Scientist: The target is a double-headed protease inhibitor from the submandibular gland of a carnivoran, and the binder is an 87-residue minibinder.

Target sequence: APPPVGDQAGGRKVDCFKYNTKGSAFACTRHERPVCGTDHRTYSNECMFCMLTQNKGFGVRILQDNECDIECTQYSDMCTMEYLPLCGSDGKNYSNKCLFCNAVMGSRGALFLAKHGQCQSP

Starting binder: HHHHHHHHHKQKLKQKLFKEIKKEYKEEMKGLKKVMKDGIKEINEEYSGGEQEEKKDANDFMIEMNQEEATYQKRLFHQMVVRLLQQ

Here is the predicted structure of the unmutated complex.
């Protein structure tokens, strides 16, 4: 079997053709069926996910079929010292959401959440 | 130390990273313009005939979503540039 690189990065790849009527056009509705992208951004529905991510160079996938547990939409210069650890897809522990999201924002799609808590915990 | 960060070496690396960030922002904005243009074309084809209110609502939604995304990408770009200037 071929070793497809993107399949090993986590999340599910979306077949966006079902929302695309003429190759690149989308007629999305306003309905709320939120999904979380591997960019840690909540999209209001899968059609919107497809419309807004189809031209990104780093291939965004669906991390989960609900809104993000961890939403990363802003970079923060001043993170608190709160300790609520997260395990990144890079295998690294991040001490809290703020530090994790700053790393996500700088990663250009390479980093997303592997799990809540430290990487070695159950 | 394997590296000594000279002023001009650090400045040269910052210039390269700034160009990369700016290039990605420009490509994202170009992609958004294409998505909006193509989407409006599809809406006009789908609602040909007498559905002017539904057509207007669909066009308005496309423009609204595209503007919100552009605002987000611009804010992200500015935040990344500020971070770079602060080292």
């Amino acid at each position: 079997a071929p070793p497809p690189v993107g399949d090993q990065a986590g999340g599910r790849k979306v077949d966006c053709f079902k929302y695309n009527t003429k190759g690149s056009a989308f007629a999305c509705t306003r309905h709320e069926r939120p999904v979380c992208g591997t960019d840690h951004r909540t999209y209001s529905n899968e059609c919107m996910f497809c419309m807004l991510t189809q031209n990104k160079g780093f291939g965004v996938r669906i991390l989960q079929d609900n809104e993000c547990d961890i939403e990363c939409t802003q970079y923060s210069d001043m993170c608190t010292m709160e300790y609520l650890p997260l395990c990144g897809s890079d295998g690294k522990n991040y001490s809290n959401k703020c530090l994790f999201c700053n790393a996500v924002m700088g990663s250009r799609g390479a980093l997303f959440l592997a799990k809540h808590g430290q990487c070695q915990s159950p | 130390h394997h590296h000594h960060h000279h002023h001009h070496h650090k400045q040269k690396l910052k210039q390269k990273l700034f160009k990369e960030i700016k290039k990605e922002y420009k490509e994202e904005m170009k992609g958004l313009k294409k998505v909006m243009k193509d989407g409006i074309k599809e809406i006009n084809e789908e609602y040909s005939g007498g559905e002017q209110e539904e057509k207007k609502d669909a066009n308005d939604f496309m423009i609204e979503m595209n503007q919100e995304e552009a605002t987000y990408q611009k804010r992200l770009f500015h935040q990344m540039v500020v971070r770079l200037l602060q080292q």

What does the site look like?

Colleague: The binder lays two helices across it. The target's helices present Met48, Met51, Leu52 and Met105, a strand supplies Arg41, and loops add Arg30, Lys56, Tyr75 and Arg108, so greasy patches sit among positive charges. Every structure and effect here is a prediction, with no binding measurements behind it.

Scientist: What does M80E do, in the binder's second helix?

Colleague: Predicted affinity is higher. Met80 has no lasting contact with the target, whereas Glu80 rests against target Tyr75 and forms a salt bridge with Arg108. An acid plausibly suits this positively charged spot. The variant becomes the best design so far.

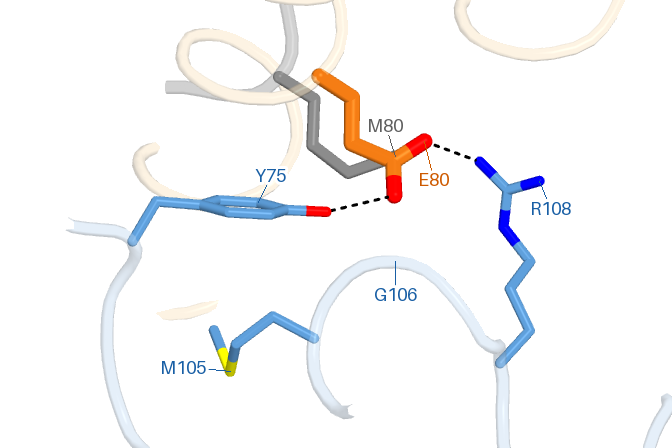
M80E near target Tyr75, Met105, Gly106 and Arg108, with the old side chain gray, the new one orange and target residues blue. Only one of the repeated predictions is pictured each time, with dashes for its possible hydrogen bonds; the text goes by what most predictions agree on, which may be fewer bonds.

Scientist: And L32A+E64Y on top of that?

Colleague: Computed binding goes down sharply, and no reliable pose emerges. Beforehand, binder Leu32 grazes target Leu52 and binder Glu64 pairs with target Arg30. Losing that charge pair may matter, but the substitutions can't be judged separately. Neither stays.

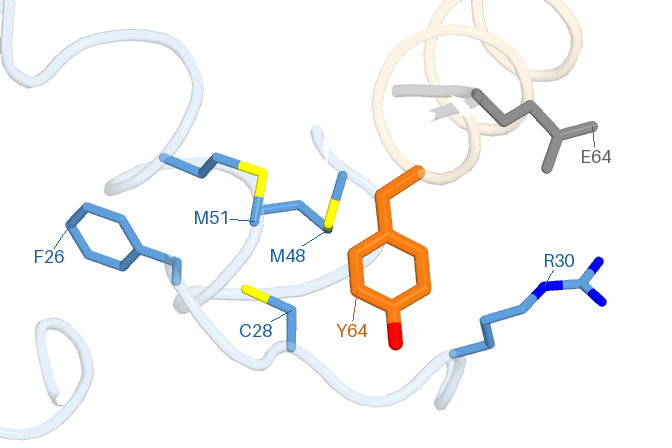
E64Y with target Phe26, Cys28, Arg30, Met48 and Met51.

Scientist: How about E69F?

Colleague: It is expected to hurt badly. Binder Glu69 makes a salt bridge with target Arg41 and lies against Leu52; with phenylalanine, the binder's placement becomes uncertain. A bulky ring with no hydrogen-bonding group is probably a poor partner for that arginine, so Glu69 remains.

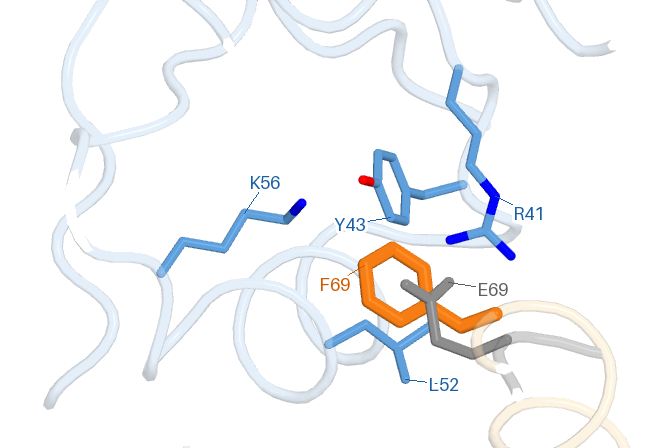
E69F among target Arg41, Tyr43, Leu52 and Lys56.

Scientist: What happens with L32F, in the first helix?

Colleague: The modelled interaction gets weaker. The ring makes fuller contact with target Leu52 than the leucine does, and binder Glu42 gains a hydrogen bond to target Thr21. Those gains don't explain the decline, but they show that added contact needn't improve a design. Leu32 is kept.

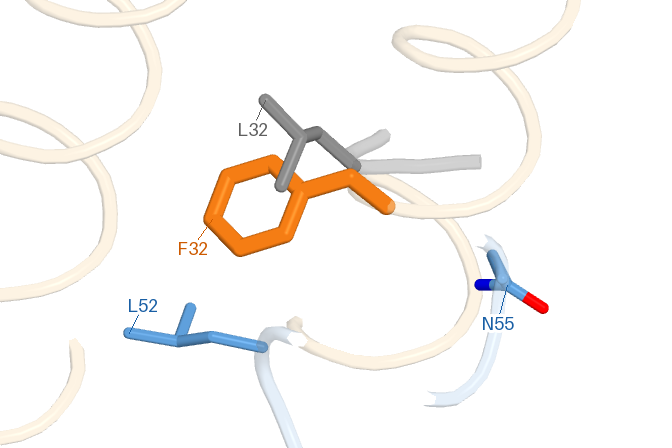
L32F beside target Leu52 and Asn55.

Scientist: And I21Q, in the same helix?

Colleague: Predicted affinity is lower, so Ile21 stays. Either side chain only brushes target Arg108, while elsewhere binder Arg83 loses its contact with target Tyr75. The effect may be indirect, since little changes at the substituted position.

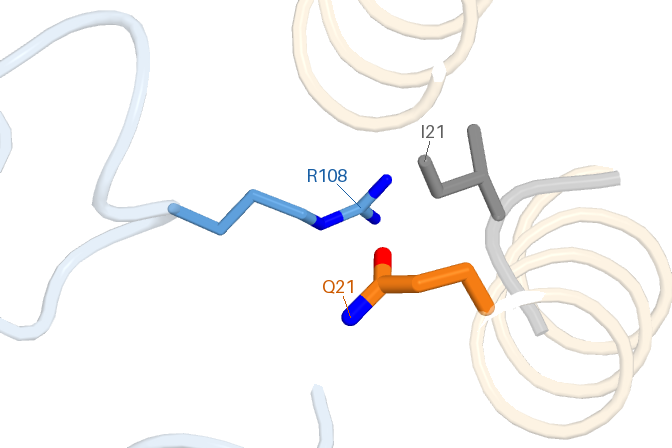
I21Q near target Arg108.

Scientist: What about E28K+E80K?

Colleague: Computed binding goes down steeply, leaving no trustworthy pose, and both glutamates are retained. Binder Glu28 normally pairs with target Lys56, and Glu80 with target Arg108. Lysines would put like charges together at both places. Repulsion is a reasonable inference, though each substitution's share is unknown.

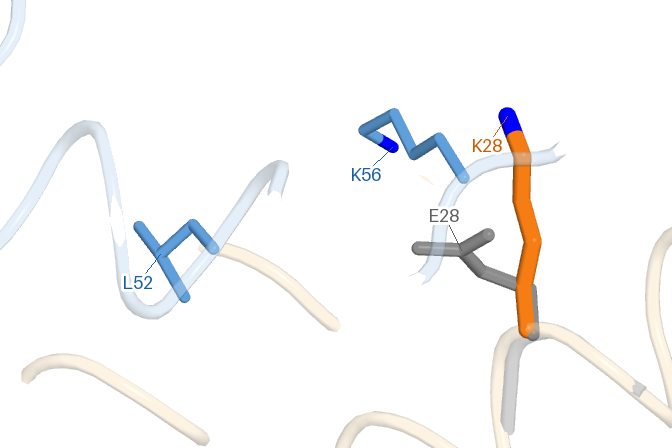
E28K with target Leu52 and Lys56, the variant laid onto the earlier design's pose.

Scientist: What comes of L76V?

Colleague: It is expected to help, and this is now the best design so far. Binder Leu76 touches target Tyr75 and Met105, while valine touches only Met105. The shorter side chain may keep the useful hydrophobic contact while leaving the tyrosine more room.

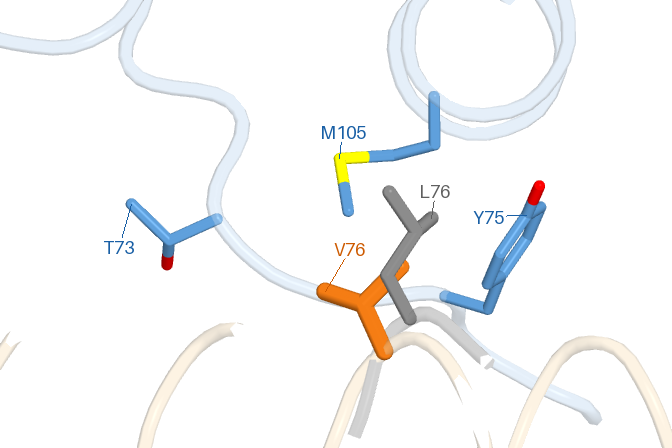
L76V beside target Thr73, Tyr75 and Met105.

Scientist: With Val76 in place, what does E80W do?

Colleague: The modelled interaction gets much weaker. Here Glu80 rests on target Tyr75; tryptophan instead hydrogen-bonds to the Met105 backbone and leans on Gly106 and Arg108. The binder shifts and picks up contacts with target Met51 and Asn55, but its Asp57 loses a salt bridge to target Arg30, and its Phe61 leaves Cys28 and Thr29. Accommodating the large ring seems to cost contacts far away. Glu80 stays.

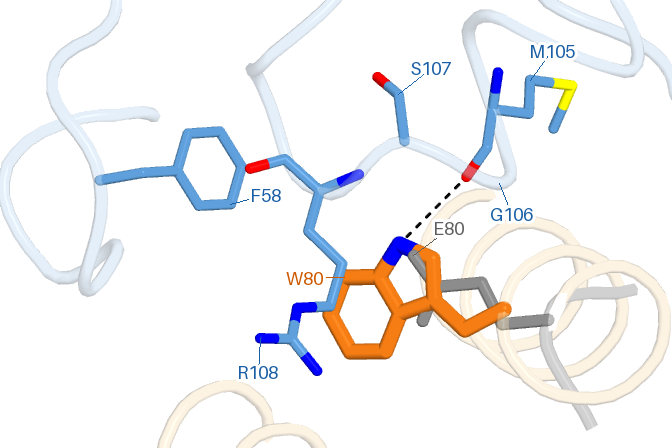
E80W with target Phe58, Met105, Gly106, Ser107 and Arg108, the old binder laid onto the new pose.

Scientist: How does R83Q fare?

Colleague: Predicted affinity is far lower, and the variant is dropped. Binder Arg83 lies against target Tyr75, whereas glutamine only skims Asn102, Ala103 and Gly106. The pose moves, separating binder Glu42 from target Ala25 and binder Phe61 from Cys28, and breaking the hydrogen bond from binder Gln79 to the Tyr75 backbone. In this design, the arginine's contact with the tyrosine may steady the whole arrangement.

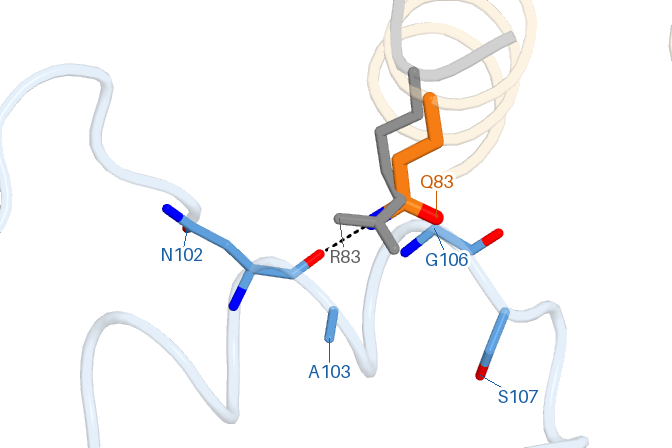
R83Q near target Asn102, Ala103, Gly106 and Ser107, the old binder laid onto the new pose.

Scientist: And E69F, now that the binder carries Val76?

Colleague: Again it is expected to hurt greatly, and it is set aside. The glutamate's contacts with target Arg41 and Leu52 give way to a complex with no dependable pose. Nearby Leu52 evidently isn't enough to make this a place for phenylalanine.

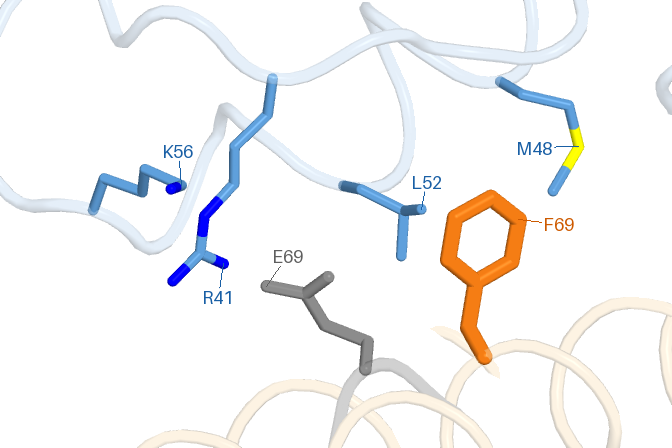
E69F among target Arg41, Met48, Leu52 and Lys56.

Scientist: What about R75H+R83Q?

Colleague: Computed binding goes down, so the pair isn't kept. Binder Arg75 hydrogen-bonds to the backbone of target Thr73; histidine instead nestles against target Gln74, Tyr75 and Met105. Gln83 trades the arginine's Tyr75 contact for Gly106. Neighbouring binder residues gain contacts, but farther off Phe61 loses target Cys28 and Thr29, and Glu64 loses target Arg30. Those losses may outweigh the local gains.

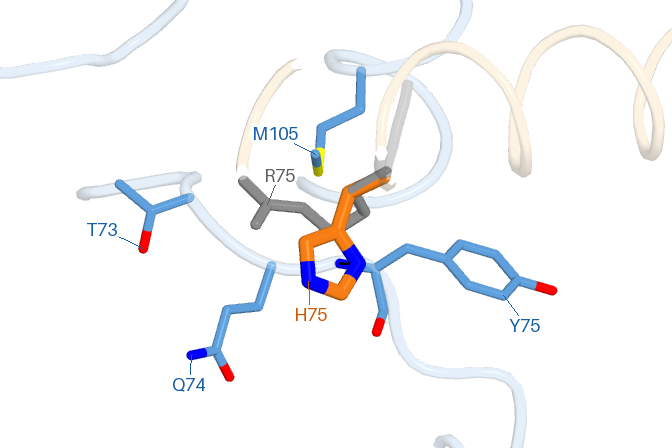
R75H with target Thr73, Gln74, Tyr75 and Met105, the old binder laid onto the new pose.

Scientist: And R75H+Q79A?

Colleague: The modelled interaction gets stronger, making this the best design so far. His75 again exchanges the Thr73 hydrogen bond for target Gln74, Tyr75 and Met105, and it also hydrogen-bonds to the Tyr75 backbone, as binder Gln79 does in the parent. Ala79 fits against Tyr75 and Met105. Binder Tyr72 reaches Met105 too, and Met65 meets target Met51 and Leu52, although contacts with Ala25, Cys28 and Arg30 are lost. Shorter side chains may let the helix sit closer, but the credit belongs to the pair.

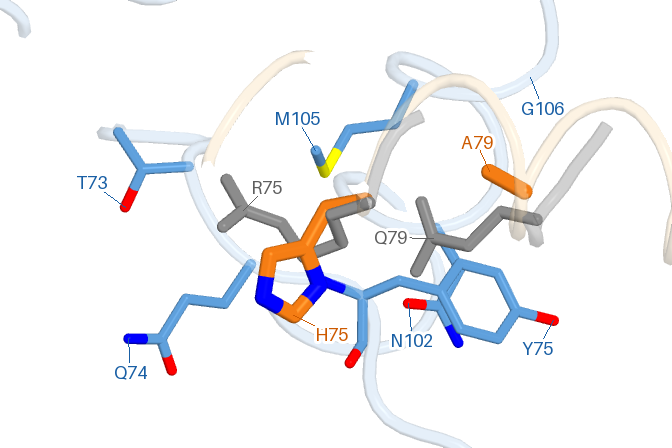
R75H+Q79A with target Thr73, Gln74, Tyr75, Asn102, Met105 and Gly106, the old binder laid onto the new pose.

Scientist: From there, what does M65G do?

Colleague: Predicted affinity is higher, and it takes over as the best design so far. Binder Met65 presses on target Met51 and Leu52, while glycine scarcely reaches Met48 and Leu52. Binder His75 loses target Met105, but Asp57 regains its salt bridge with target Arg30, Phe61 returns to Cys28, and Ile43 meets Ala27. Glycine usually destabilizes a helix, yet removing bulk here seems to let the binder settle against that target loop.

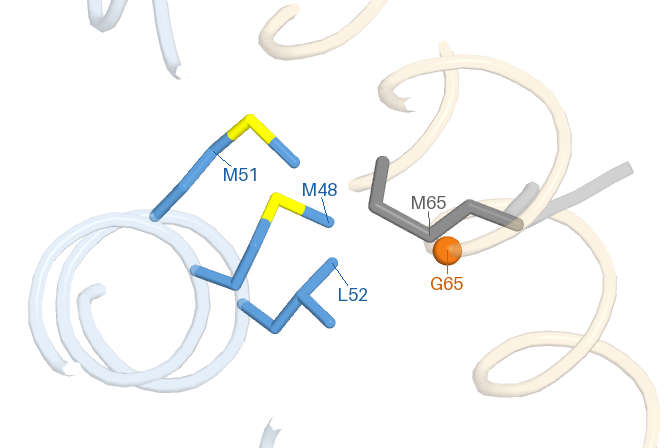
M65G facing target Met48, Met51 and Leu52.

Scientist: How about A58S?

Colleague: Computed binding goes down a long way, so Ala58 remains. The alanine lightly touches target Cys28, and serine makes no lasting contact. Binder Glu69 loses a salt bridge it has with target Lys56, while Asp57 and His75 gain contact with target Arg30 and Met105, respectively. A hydroxyl may be unwelcome here, but the contacts don't explain so large an effect.

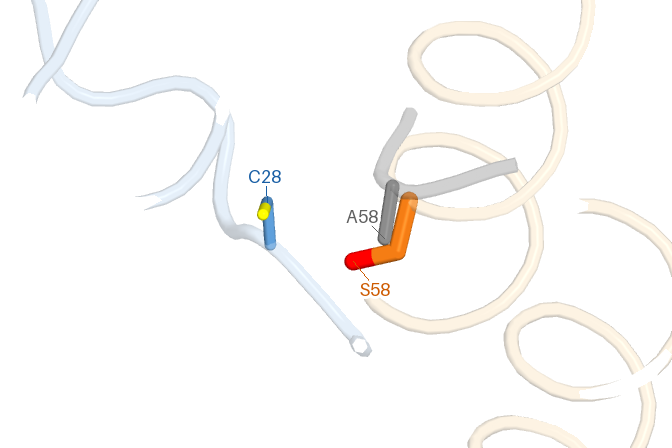
A58S beside target Cys28.

Scientist: What happens with E69Q?

Colleague: Predicted affinity is essentially unchanged, and Glu69 stays. Its salt bridges with target Arg41 and Lys56 are replaced by a hydrogen bond to Arg41, and the Leu52 contact survives. Binder Tyr72 also gains a hydrogen bond to the target's Asp39 backbone. Taken with the phenylalanine variants, this suggests that a polar side chain of this shape matters more than the charge.

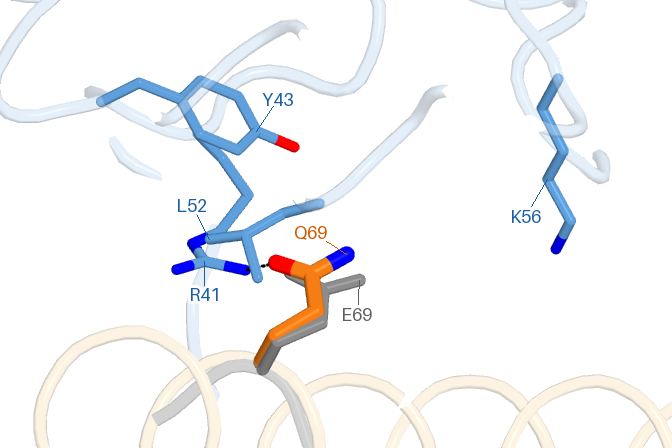
E69Q among target Arg41, Tyr43, Leu52 and Lys56.

Scientist: And D38L+F61D?

Colleague: The pair is expected to hurt and isn't adopted. Binder Asp38 touches target Ala25, and Phe61 sits among target Cys28, Thr29, Arg30, Ser44 and Met48. Neither replacement holds a contact, and the binder's links to Ala27 and the Asp57 salt bridge to Arg30 disappear too. Swapping a well-surrounded ring for a small acid is the likelier cause, though it isn't isolated.

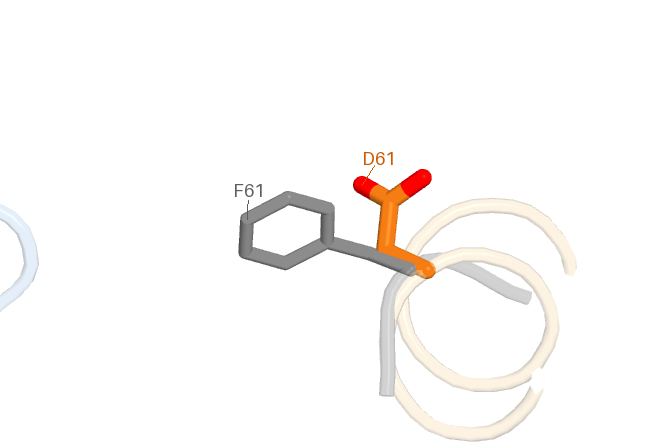
F61D, with the old binder laid onto the new pose and no target residue close enough to draw.

Scientist: What does R83Q do in the design with His75, Ala79 and Gly65?

Colleague: Computed binding holds about level, and Arg83 is retained. Here the arginine hydrogen-bonds to the backbone of target Gly106, which glutamine merely brushes. The same substitution is very costly when Arg83 lies against target Tyr75, so its importance appears to depend on the surrounding design.

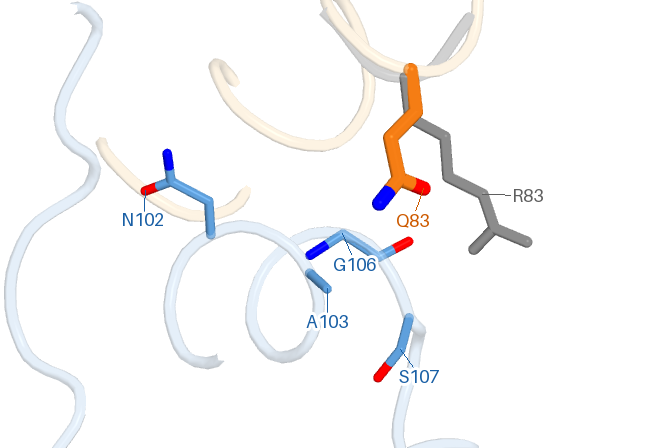
R83Q near target Asn102, Ala103, Gly106 and Ser107.

Scientist: Which design comes out best overall?

Colleague: The one carrying M65G+R75H+L76V+Q79A+M80E. Its predicted affinity is far higher than the starting binder's, and its interface is modelled with confidence.

Final binder: HHHHHHHHHKQKLKQKLFKEIKKEYKEEMKGLKKVMKDGIKEINEEYSGGEQEEKKDANDFMIEGNQEEATYQKHVFHAEVVRLLQQ

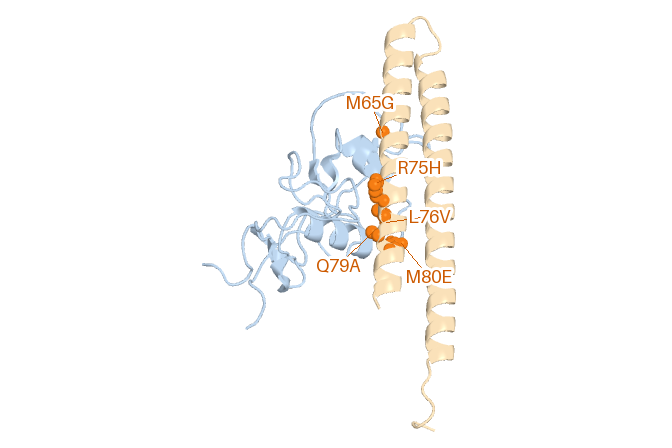
The whole final complex, with the target pale blue, the binder pale orange and side chains that differ from the start as orange spheres.

Scientist: So what does this target want from a binder?

Colleague: The predictions favor hydrophobic contacts flanked by acidic or polar partners for the target's positive charges. The binder's second helix carries most of the interface. Its aromatic Phe61 sits between target Cys28 and Met48, Met62 covers Met51, and Tyr72 spans Arg41, Thr73 and Met105. Binder Asp57 and Glu64 pair with target Arg30, and Glu24 and Glu80 with Arg108. Position 69 needs a polar partner for target Arg41, with glutamate and glutamine about equal.

Compact residues are favored where the helix approaches the target: binder Gly65 opposite Met48 and Leu52, Ala58 near Cys28, and Val76 and the His75 and Ala79 pair in the region of target Tyr75 and Met105. The predictions argue against phenylalanine at binder positions 32 or 69, tryptophan at 80, serine at 58, glutamine at 21, and lysines at 28 and 80 together. They also disfavor the paired substitutions that remove Phe61 or Glu64. A new local contact is worth little if it pulls the binder off the target loop running from Cys28 to Arg30.